The surface this binder covers is one face of a helix, plus the neighbouring loop and strand, on a putative pre-16S rRNA nuclease from Gammaproteobacteria. The design is a helical minibinder of 71 residues. Every structure and binding effect described here is a computational prediction, not a measurement.

Target sequence: MPTYLGFDHGEKRVGVALGDDLTGSARPLPALADGDWTAVERLIREWRPAALIVGLPLNEDGGEQRATTAARRFAAQLTQRYGLPVHQVDERYSSRAADDALREARSSGRMNRRVRKGDRDAHSARVILEQWLAGDV

Starting binder: QSTEHMTMEEAIAFGKRAYSETMELAYRMTDAQRINHKVTSEFFAAAIKQGDLDNIREAAGILDSQLRDVQ

Folding the sequences together gives this model.
Amino acid sequence: MPTYLGFDHGEKRVGVALGDDLTGSARPLPALADGDWTAVERLIREWRPAALIVGLPLNEDGGEQRATTAARRFAAQLTQRYGLPVHQVDERYSSRAADDALREARSSGRMNRRVRKGDRDAHSARVILEQWLAGDV
Amino acid sequence: QSTEHMTMEEAIAFGKRAYSETMELAYRMTDAQRINHKVTSEFFAAAIKQGDLDNIREAAGILDSQLRDVQ
């Protein structure tokens, strides 16, 4: 069964998720320090993923920012180091969908309002990977 | 070839040449190579737009490595 690793690259930490085609679901793994290639290599050896997925934090207008270029650099380093296919996911779609879902209801109480900044950051790699698995991106 | 000594103009020209030569060999590329070439090309373009010499050098070096893998 093919497995996949998803990454949410940040300045200090890299969020990580593991997913598979059978369920189309992903779960978070412990975050890594930025630049910890030993930890990345260990994950790849352990899970033997068929592909790697990296989120791209684009501006709302589709423009580049420093965080976007840092994520592109991380993705390019993955191509060089491991030779596995590296897919990039536009985080505007996953983040916007999550934000829209949280803001949507004028009806109170029907909506899952368990969003805190820490919760969203901790699960960003999971959302990125699940969106890619669903074929939406 | 190492890109560490290159000026901005040299690194840009080097990366652009590596990109163009790889595209001439696109018929030899696996799907994984095509996907990854796009990743690196976008990094290169973003680095140029930002004027980030270190990133330009790095991206150009990866583009050259990808060309060598296709040749």
């Amino acid at each position: 069964m093919p497995t996949y690793l998803g990454f949410d690259h940040g300045e200090k930490r890299v969020g990580v998720a593991l997913g598979d085609d059978l369920t189309g679901s992903a779960r978070p793994l412990p975050a890594l320090a930025d630049g910890d290639w030993t930890a990345v290599e260990r994950l790849i050896r352990e899970w033997r993923p068929a592909a790697l997925i990296v989120g791209l934090p684009l501006n709302e207008d589709g423009g580049e920012q420093r965080a976007t270029t840092a994520a592109r650099r991380f993705a390019a380093q993955l191509t060089q180091r491991y030779g596995l296919p590296v897919h990039q996911v536009d985080e505007r779609y996953s983040s916007r969908a999550a934000d829209d879902a949280l803001r949507e209801a004028r009806s109170s109480g029907r909506m899952n309002r368990r969003v805190r900044k820490g919760d969203r950051d901790a699960h960003s790699a999971r959302v990125i990977l699940e969106q890619w698995l669903a074929g939406d991106v | 070839q190492s890109t560490e000594h290159m000026t901005m103009e040299e690194a840009i020209a080097f990366g652009k040449r590596a990109y163009s030569e790889t595209m001439e060999l696109a018929y030899r590329m696996t799907d994984a190579q095509r996907i990854n070439h796009k990743v690196t090309s976008e990094f290169f373009a973003a680095a140029i737009k930002q004027g980030d010499l270190d990133n330009i050098r790095e991206a150009a070096g990866i583009l050259d490595s990808q060309l060598r893998d296709v040749q």

Most starting contacts come from the binder's second helix. Its Ala32 and Ile35 rest on target Pro85 and His87 respectively, Asn36 hydrogen-bonds to the target backbone, and Val39 sits between the target's helix and strand. Further along, binder Glu42, Phe43 and Gln50 meet the stretch carrying target Thr69, Arg72 and Arg73. The binder's third helix adds Glu58, Ile62 and Gln66.

Each mutant is made from the current lead, meaning the best binder so far, and compared with it. All edits are in the binder.

Consider p.Glu4Arg with p.His37Phe. Relative to the starting design, predicted affinity is sharply lowered. Neither position 4, in a loop, nor position 37, in the second helix, keeps a steady contact with the target before or after. One edit reverses a charge and the other adds a hydrophobic ring, but the contacts don't explain the loss.

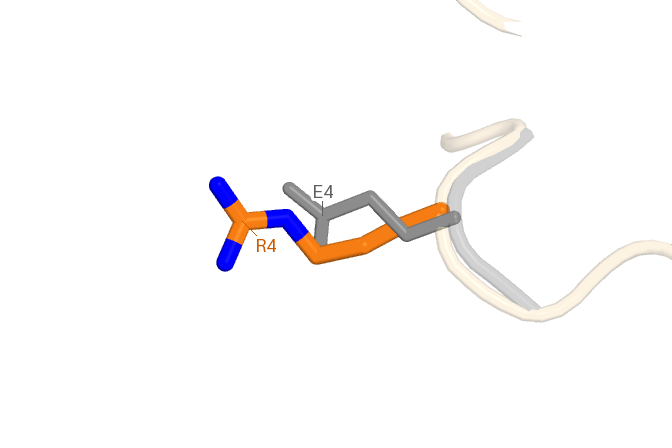
The p.Glu4Arg site, with no target residue near enough to draw; close-ups show the old side chain in gray, the new one in orange and any target residues in blue. Each close-up shows one of several predicted models, with close polar atoms joined by dashes; the text counts only contacts that most of the models share.

The predicted affinity conferred by p.Ala46Arg and p.Ile62Tyr trails far behind that of the current lead. Binder Ala46 only grazes target Glu64, Thr69 and Arg72, while Ile62 lies against target Ala76 and Gln80. The mutant cannot be placed reliably on the target. Both replacements are bulkier, so crowding is plausible at either site.

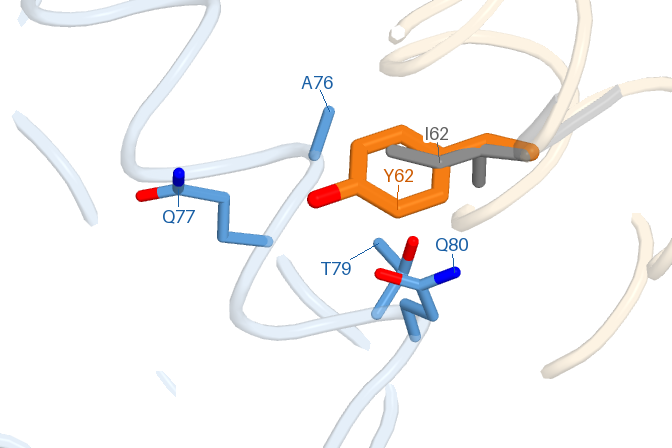
The p.Ile62Tyr edit, overlaid on the lead's pose, with target Ala76, Gln77, Thr79 and Gln80.

With p.Asn36Val and p.Ala46Tyr, the modelled complex is likely much looser than with the current lead. The amide of binder Asn36 hydrogen-bonds to the backbone of target Leu84 and Val86, which a valine side chain cannot do, and tyrosine needs far more room than alanine. Either could matter, but no dependable pose emerges to check.

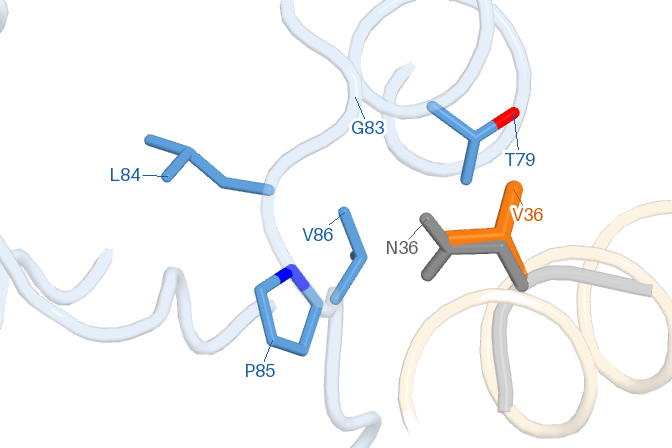
The p.Asn36Val edit, overlaid on the lead's pose, with target Thr79 and Gly83 through Val86.

Take p.Glu42Asp with p.Ala46Met. Computed affinity falls steeply, and the binding pose becomes uncertain. In the lead, binder Glu42 forms a salt bridge with target Arg72 and a hydrogen bond with target Gln88; aspartate keeps the charge but may lack the reach. All three larger residues at binder position 46 accompany heavy losses, suggesting limited space, though none is tested alone.

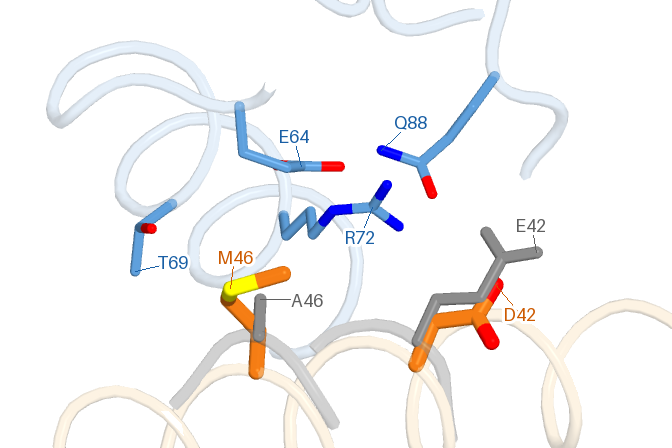
The p.Glu42Asp and p.Ala46Met edits with target Glu64, Thr69, Arg72 and Gln88.

The affinity expected from p.Arg28Lys and p.Asn55Asp exceeds that of the current lead, so both edits carry forward. Position 28, in the first helix, has no lasting target contact either way. In the third helix, Asn55 merely brushes target Thr69 and Arg73, whereas the similarly sized but negative Asp55 forms a salt bridge with that arginine. Binder Glu58 gives up its own bridge to it and settles against target Gln77. This new pairing is the likelier source of the gain, although the edits are not separated.

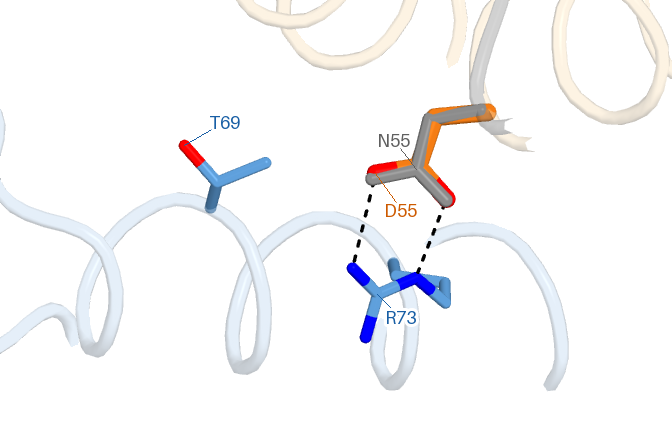
The p.Asn55Asp edit with target Thr69 and Arg73.

The complex bearing p.Ala32Thr and p.Phe43Val is predicted to be much looser than the new lead's. Binder Ala32 touches target Pro85, and the Phe43 ring spreads across target Arg72, Arg73 and Ala76. Valine probably cannot cover those long arginine side chains, and threonine may crowd the proline, but the mutant's placement is too uncertain to tell.

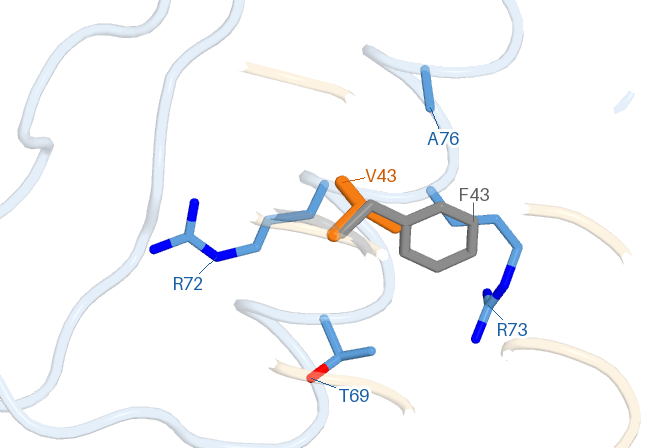
The p.Phe43Val edit, overlaid on the lead's pose, with target Thr69, Arg72, Arg73 and Ala76.

Consider p.Asn36Thr with p.Asp55Tyr. Predicted affinity is greatly lowered, with no trustworthy pose. Threonine can hydrogen-bond, but it is shorter than asparagine and may miss the backbone of target Leu84 and Val86. Tyrosine, meanwhile, removes the charge that pairs with target Arg73.

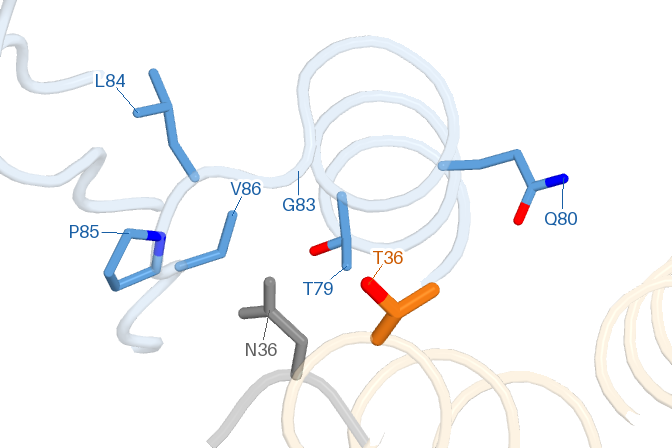
The p.Asn36Thr edit with target Thr79, Gln80 and Gly83 through Val86.

The computed affinity with p.Gln50Thr and p.Asp55Glu falls far short of the current lead's. Binder Gln50 lies against target Thr69 and hydrogen-bonds to it, while Thr50 hardly reaches it. Glu55 loses the salt bridge to target Arg73, which returns to binder Glu58. Charge alone therefore seems insufficient for that bridge, and side-chain length probably matters too.

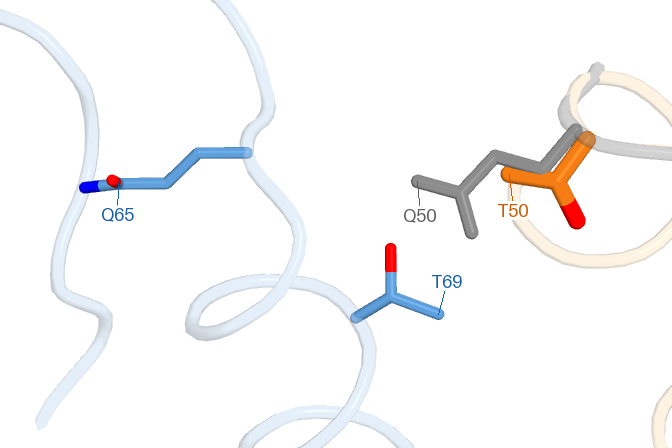
The p.Gln50Thr edit with target Gln65 and Thr69.

With p.Gln50Asp and p.Asp55Asn, the modelled complex is likely looser than with the current lead. Asp50 keeps the hydrogen bond to target Thr69 but not the packing. Neutral Asn55 cannot form a salt bridge, and target Arg73 again pairs with binder Glu58. Binder Asn36 gains a contact with target Pro85, apparently too little to compensate.

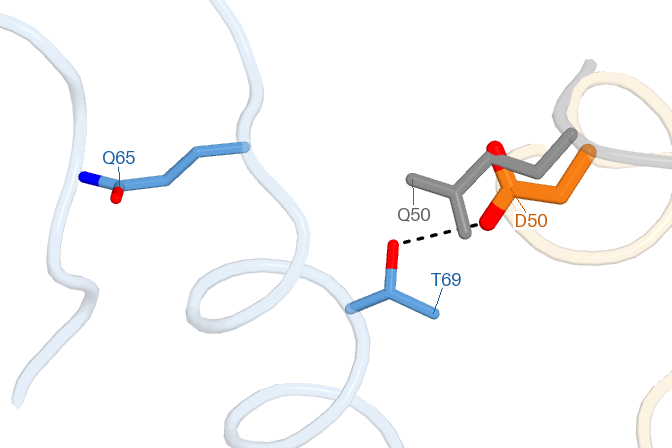
The p.Gln50Asp edit with target Gln65 and Thr69.

Now take p.Asp55Asn with p.Ile62Leu. Expected affinity drops sharply. Position 55 again surrenders target Arg73 to binder Glu58, while Leu62 meets target Ala76 and Gln80 just as isoleucine does. The loss is larger than in the previous mutant, which hints that leucine's branching fits less well, but the two mutants also differ at position 50.

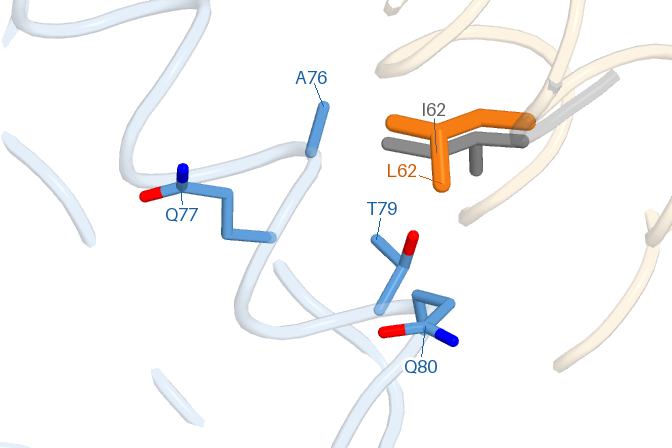
The p.Ile62Leu edit with target Ala76, Gln77, Thr79 and Gln80.

The predicted affinity conferred by p.Thr40Val and p.Gln50Asn exceeds that of the current lead, and both edits are kept. In the second helix, Thr40 only skims target Ala76 and Thr79. Valine swaps its hydroxyl for a methyl and nestles against both, plausibly a better match for their own methyl groups. Asn50 retains the hydrogen bond to target Thr69, with less packing. Elsewhere, binder Asn36 picks up target Pro85, binder Val39 leaves target Ala76, and binder Gln66 loses its hydrogen bond to target Thr79. Neither edit can be credited alone.

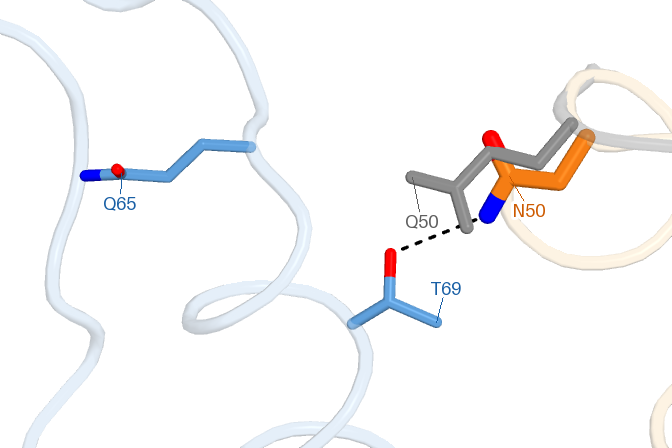
The p.Gln50Asn edit with target Gln65 and Thr69.

The complex bearing p.Phe43Gln and p.Ile62Gln is computed to be far looser than this new lead's. Binder Phe43 and Ile62 both press on target Ala76, from different helices. Polar amides probably make a poor cover for that nonpolar spot, although there is no reliable pose to show where they go.

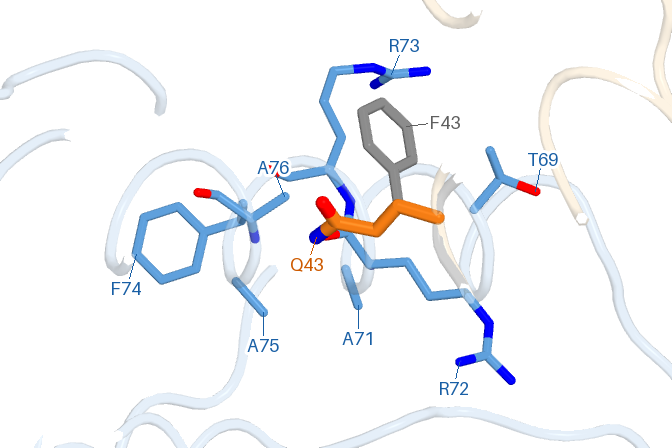
The p.Phe43Gln edit, overlaid on the lead's pose, with target Thr69 and Ala71 through Ala76.

Consider p.Ala32Gly with p.Asn36Tyr. Modelled affinity is heavily reduced, and the binder's position is left in doubt. Glycine removes the methyl that touches target Pro85 and tends to destabilize helices. Tyrosine puts a large ring where a compact amide meets the backbone of target Leu84 and Val86, and seems unlikely to preserve those hydrogen bonds.

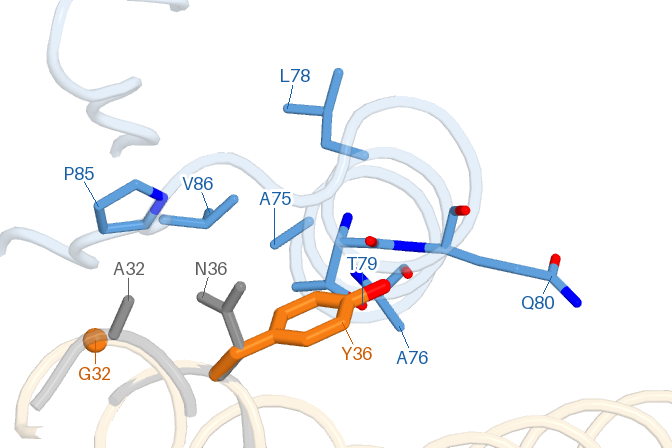
The p.Asn36Tyr and p.Ala32Gly edits, overlaid on the lead's pose, with target residues including Thr79, Pro85 and Val86.

The affinity predicted for p.Phe43Ala and p.Asp55Tyr trails the current lead's by a wide margin. No convincing pose is found. Target Arg73 stands to lose both the ring beside it and its charge partner, so either edit, or both, could be responsible.

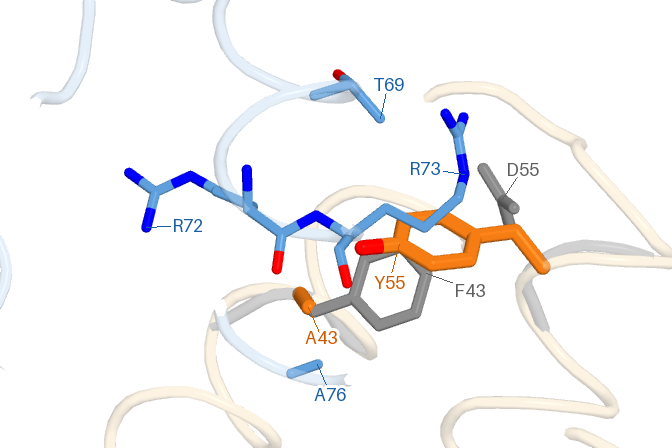
The p.Phe43Ala and p.Asp55Tyr edits, overlaid on the lead's pose, with target Thr69, Arg72, Arg73 and Ala76.

With p.Glu42Asp and p.Glu58Tyr, the complex is expected to be much looser than with the current lead. Asp42 scarcely reaches target Arg72, losing both that salt bridge and the hydrogen bond to target Gln88, which supports the idea that it is too short. Tyr58 still leans on target Gln77 but lacks glutamate's hydrogen bond to it. Binder Val40 also slips off target Ala76.

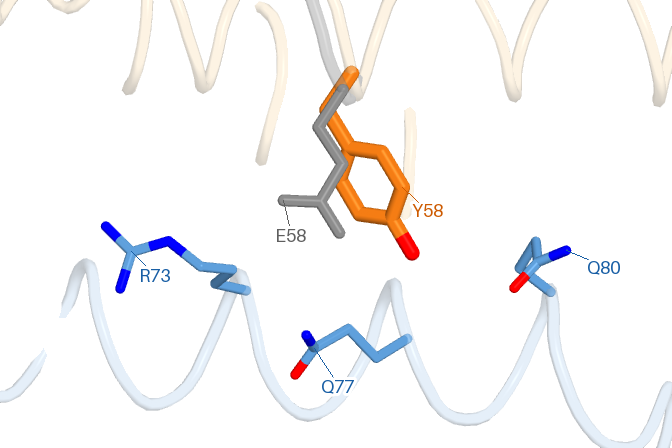
The p.Glu58Tyr edit with target Arg73, Gln77 and Gln80.

Take p.Ile62Met with p.Asp64Glu. Predicted affinity is about unchanged, and the current lead stays. Flexible Met62 keeps the contacts with target Ala76 and Gln80 and adds target Gln77, while binder Val39 regains target Ala76. Position 64, also in the third helix, makes no steady contact with either side chain. Extra contacts do not automatically improve a design.

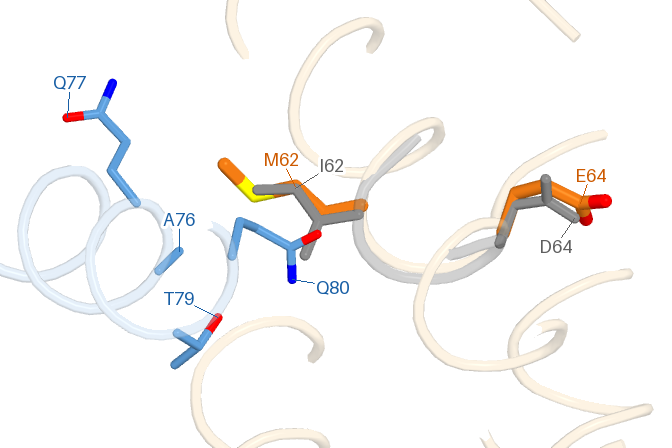
The p.Ile62Met and p.Asp64Glu edits with target Ala76, Gln77, Thr79 and Gln80.

The computed affinity conferred by p.Ile35Val and p.Phe43Trp lies far below the current lead's. Val35 still touches target His87, and Trp43 still spans target Arg72, Arg73 and Ala76. That alanine loses contact with binder Ile62 and gains it with binder Val39. The larger ring may disturb the fit, but such modest shifts don't fully explain the loss.

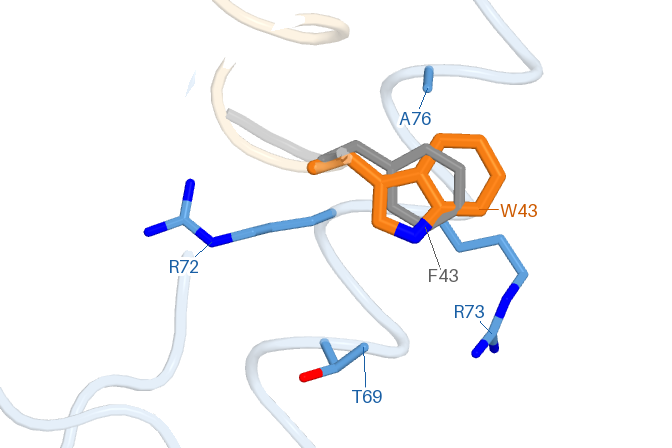
The p.Phe43Trp edit with target Thr69, Arg72, Arg73 and Ala76.

The modelled complex bearing p.Thr30Ser and p.Val39Thr is likely looser than the current lead's. Loop position 30 holds no steady target contact in either form. Thr39 keeps valine's contacts with target Ala75, Thr79 and Gln88, but trades packing against target Val86 for a hydrogen bond to its backbone. Binder Ile35 also gains target Pro85. Possibly the new bond does not repay the cost of taking a hydroxyl out of water.

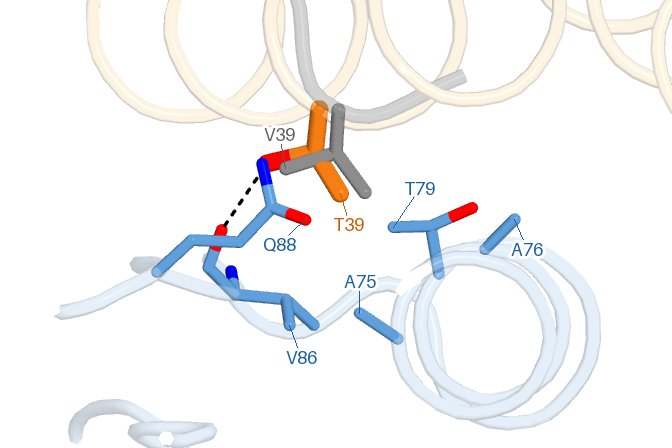
The p.Val39Thr edit with target Ala75, Ala76, Thr79, Val86 and Gln88.

The best design overall carries p.Arg28Lys, p.Thr40Val, p.Gln50Asn and p.Asn55Asp. It is predicted to bind far better than the starting design, and its interface is modelled with confidence.

Final binder: QSTEHMTMEEAIAFGKRAYSETMELAYKMTDAQRINHKVVSEFFAAAIKNGDLDDIREAAGILDSQLRDVQ

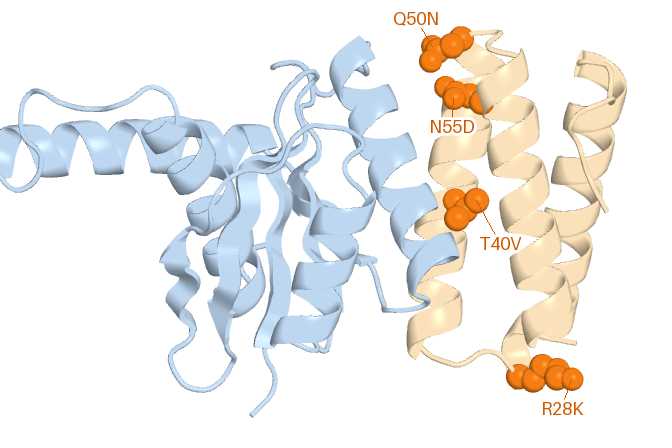
The whole final complex, with the target in pale blue, the binder in pale orange and side chains that differ from the start as orange spheres.

For this target, the predictions favor a nonpolar centre with polar partners of well-matched length around it. The centre is binder Val39, Val40, Phe43 and Ile62, covering the target helix around Ala76 and reaching the adjacent strand. Phenylalanine is the preferred shape at 43, and methionine appears tolerable at 62. At one end, binder Ala32 and Ile35 cover target Pro85 and His87, while the Asn36 amide bonds to the target backbone.

Toward the other end, the favored acids are a long one at binder position 42 for target Arg72 and a short one at 55 for target Arg73. Binder Glu58 then hydrogen-bonds to target Gln77, and binder Asn50 to target Thr69.

Because every mutant pairs two edits, these preferences are inferences. With that caveat, the predictions argue against bulk at binder position 46, polar residues in the centre, replacing Asn36 or Phe43, and treating aspartate and glutamate as interchangeable in the salt bridges.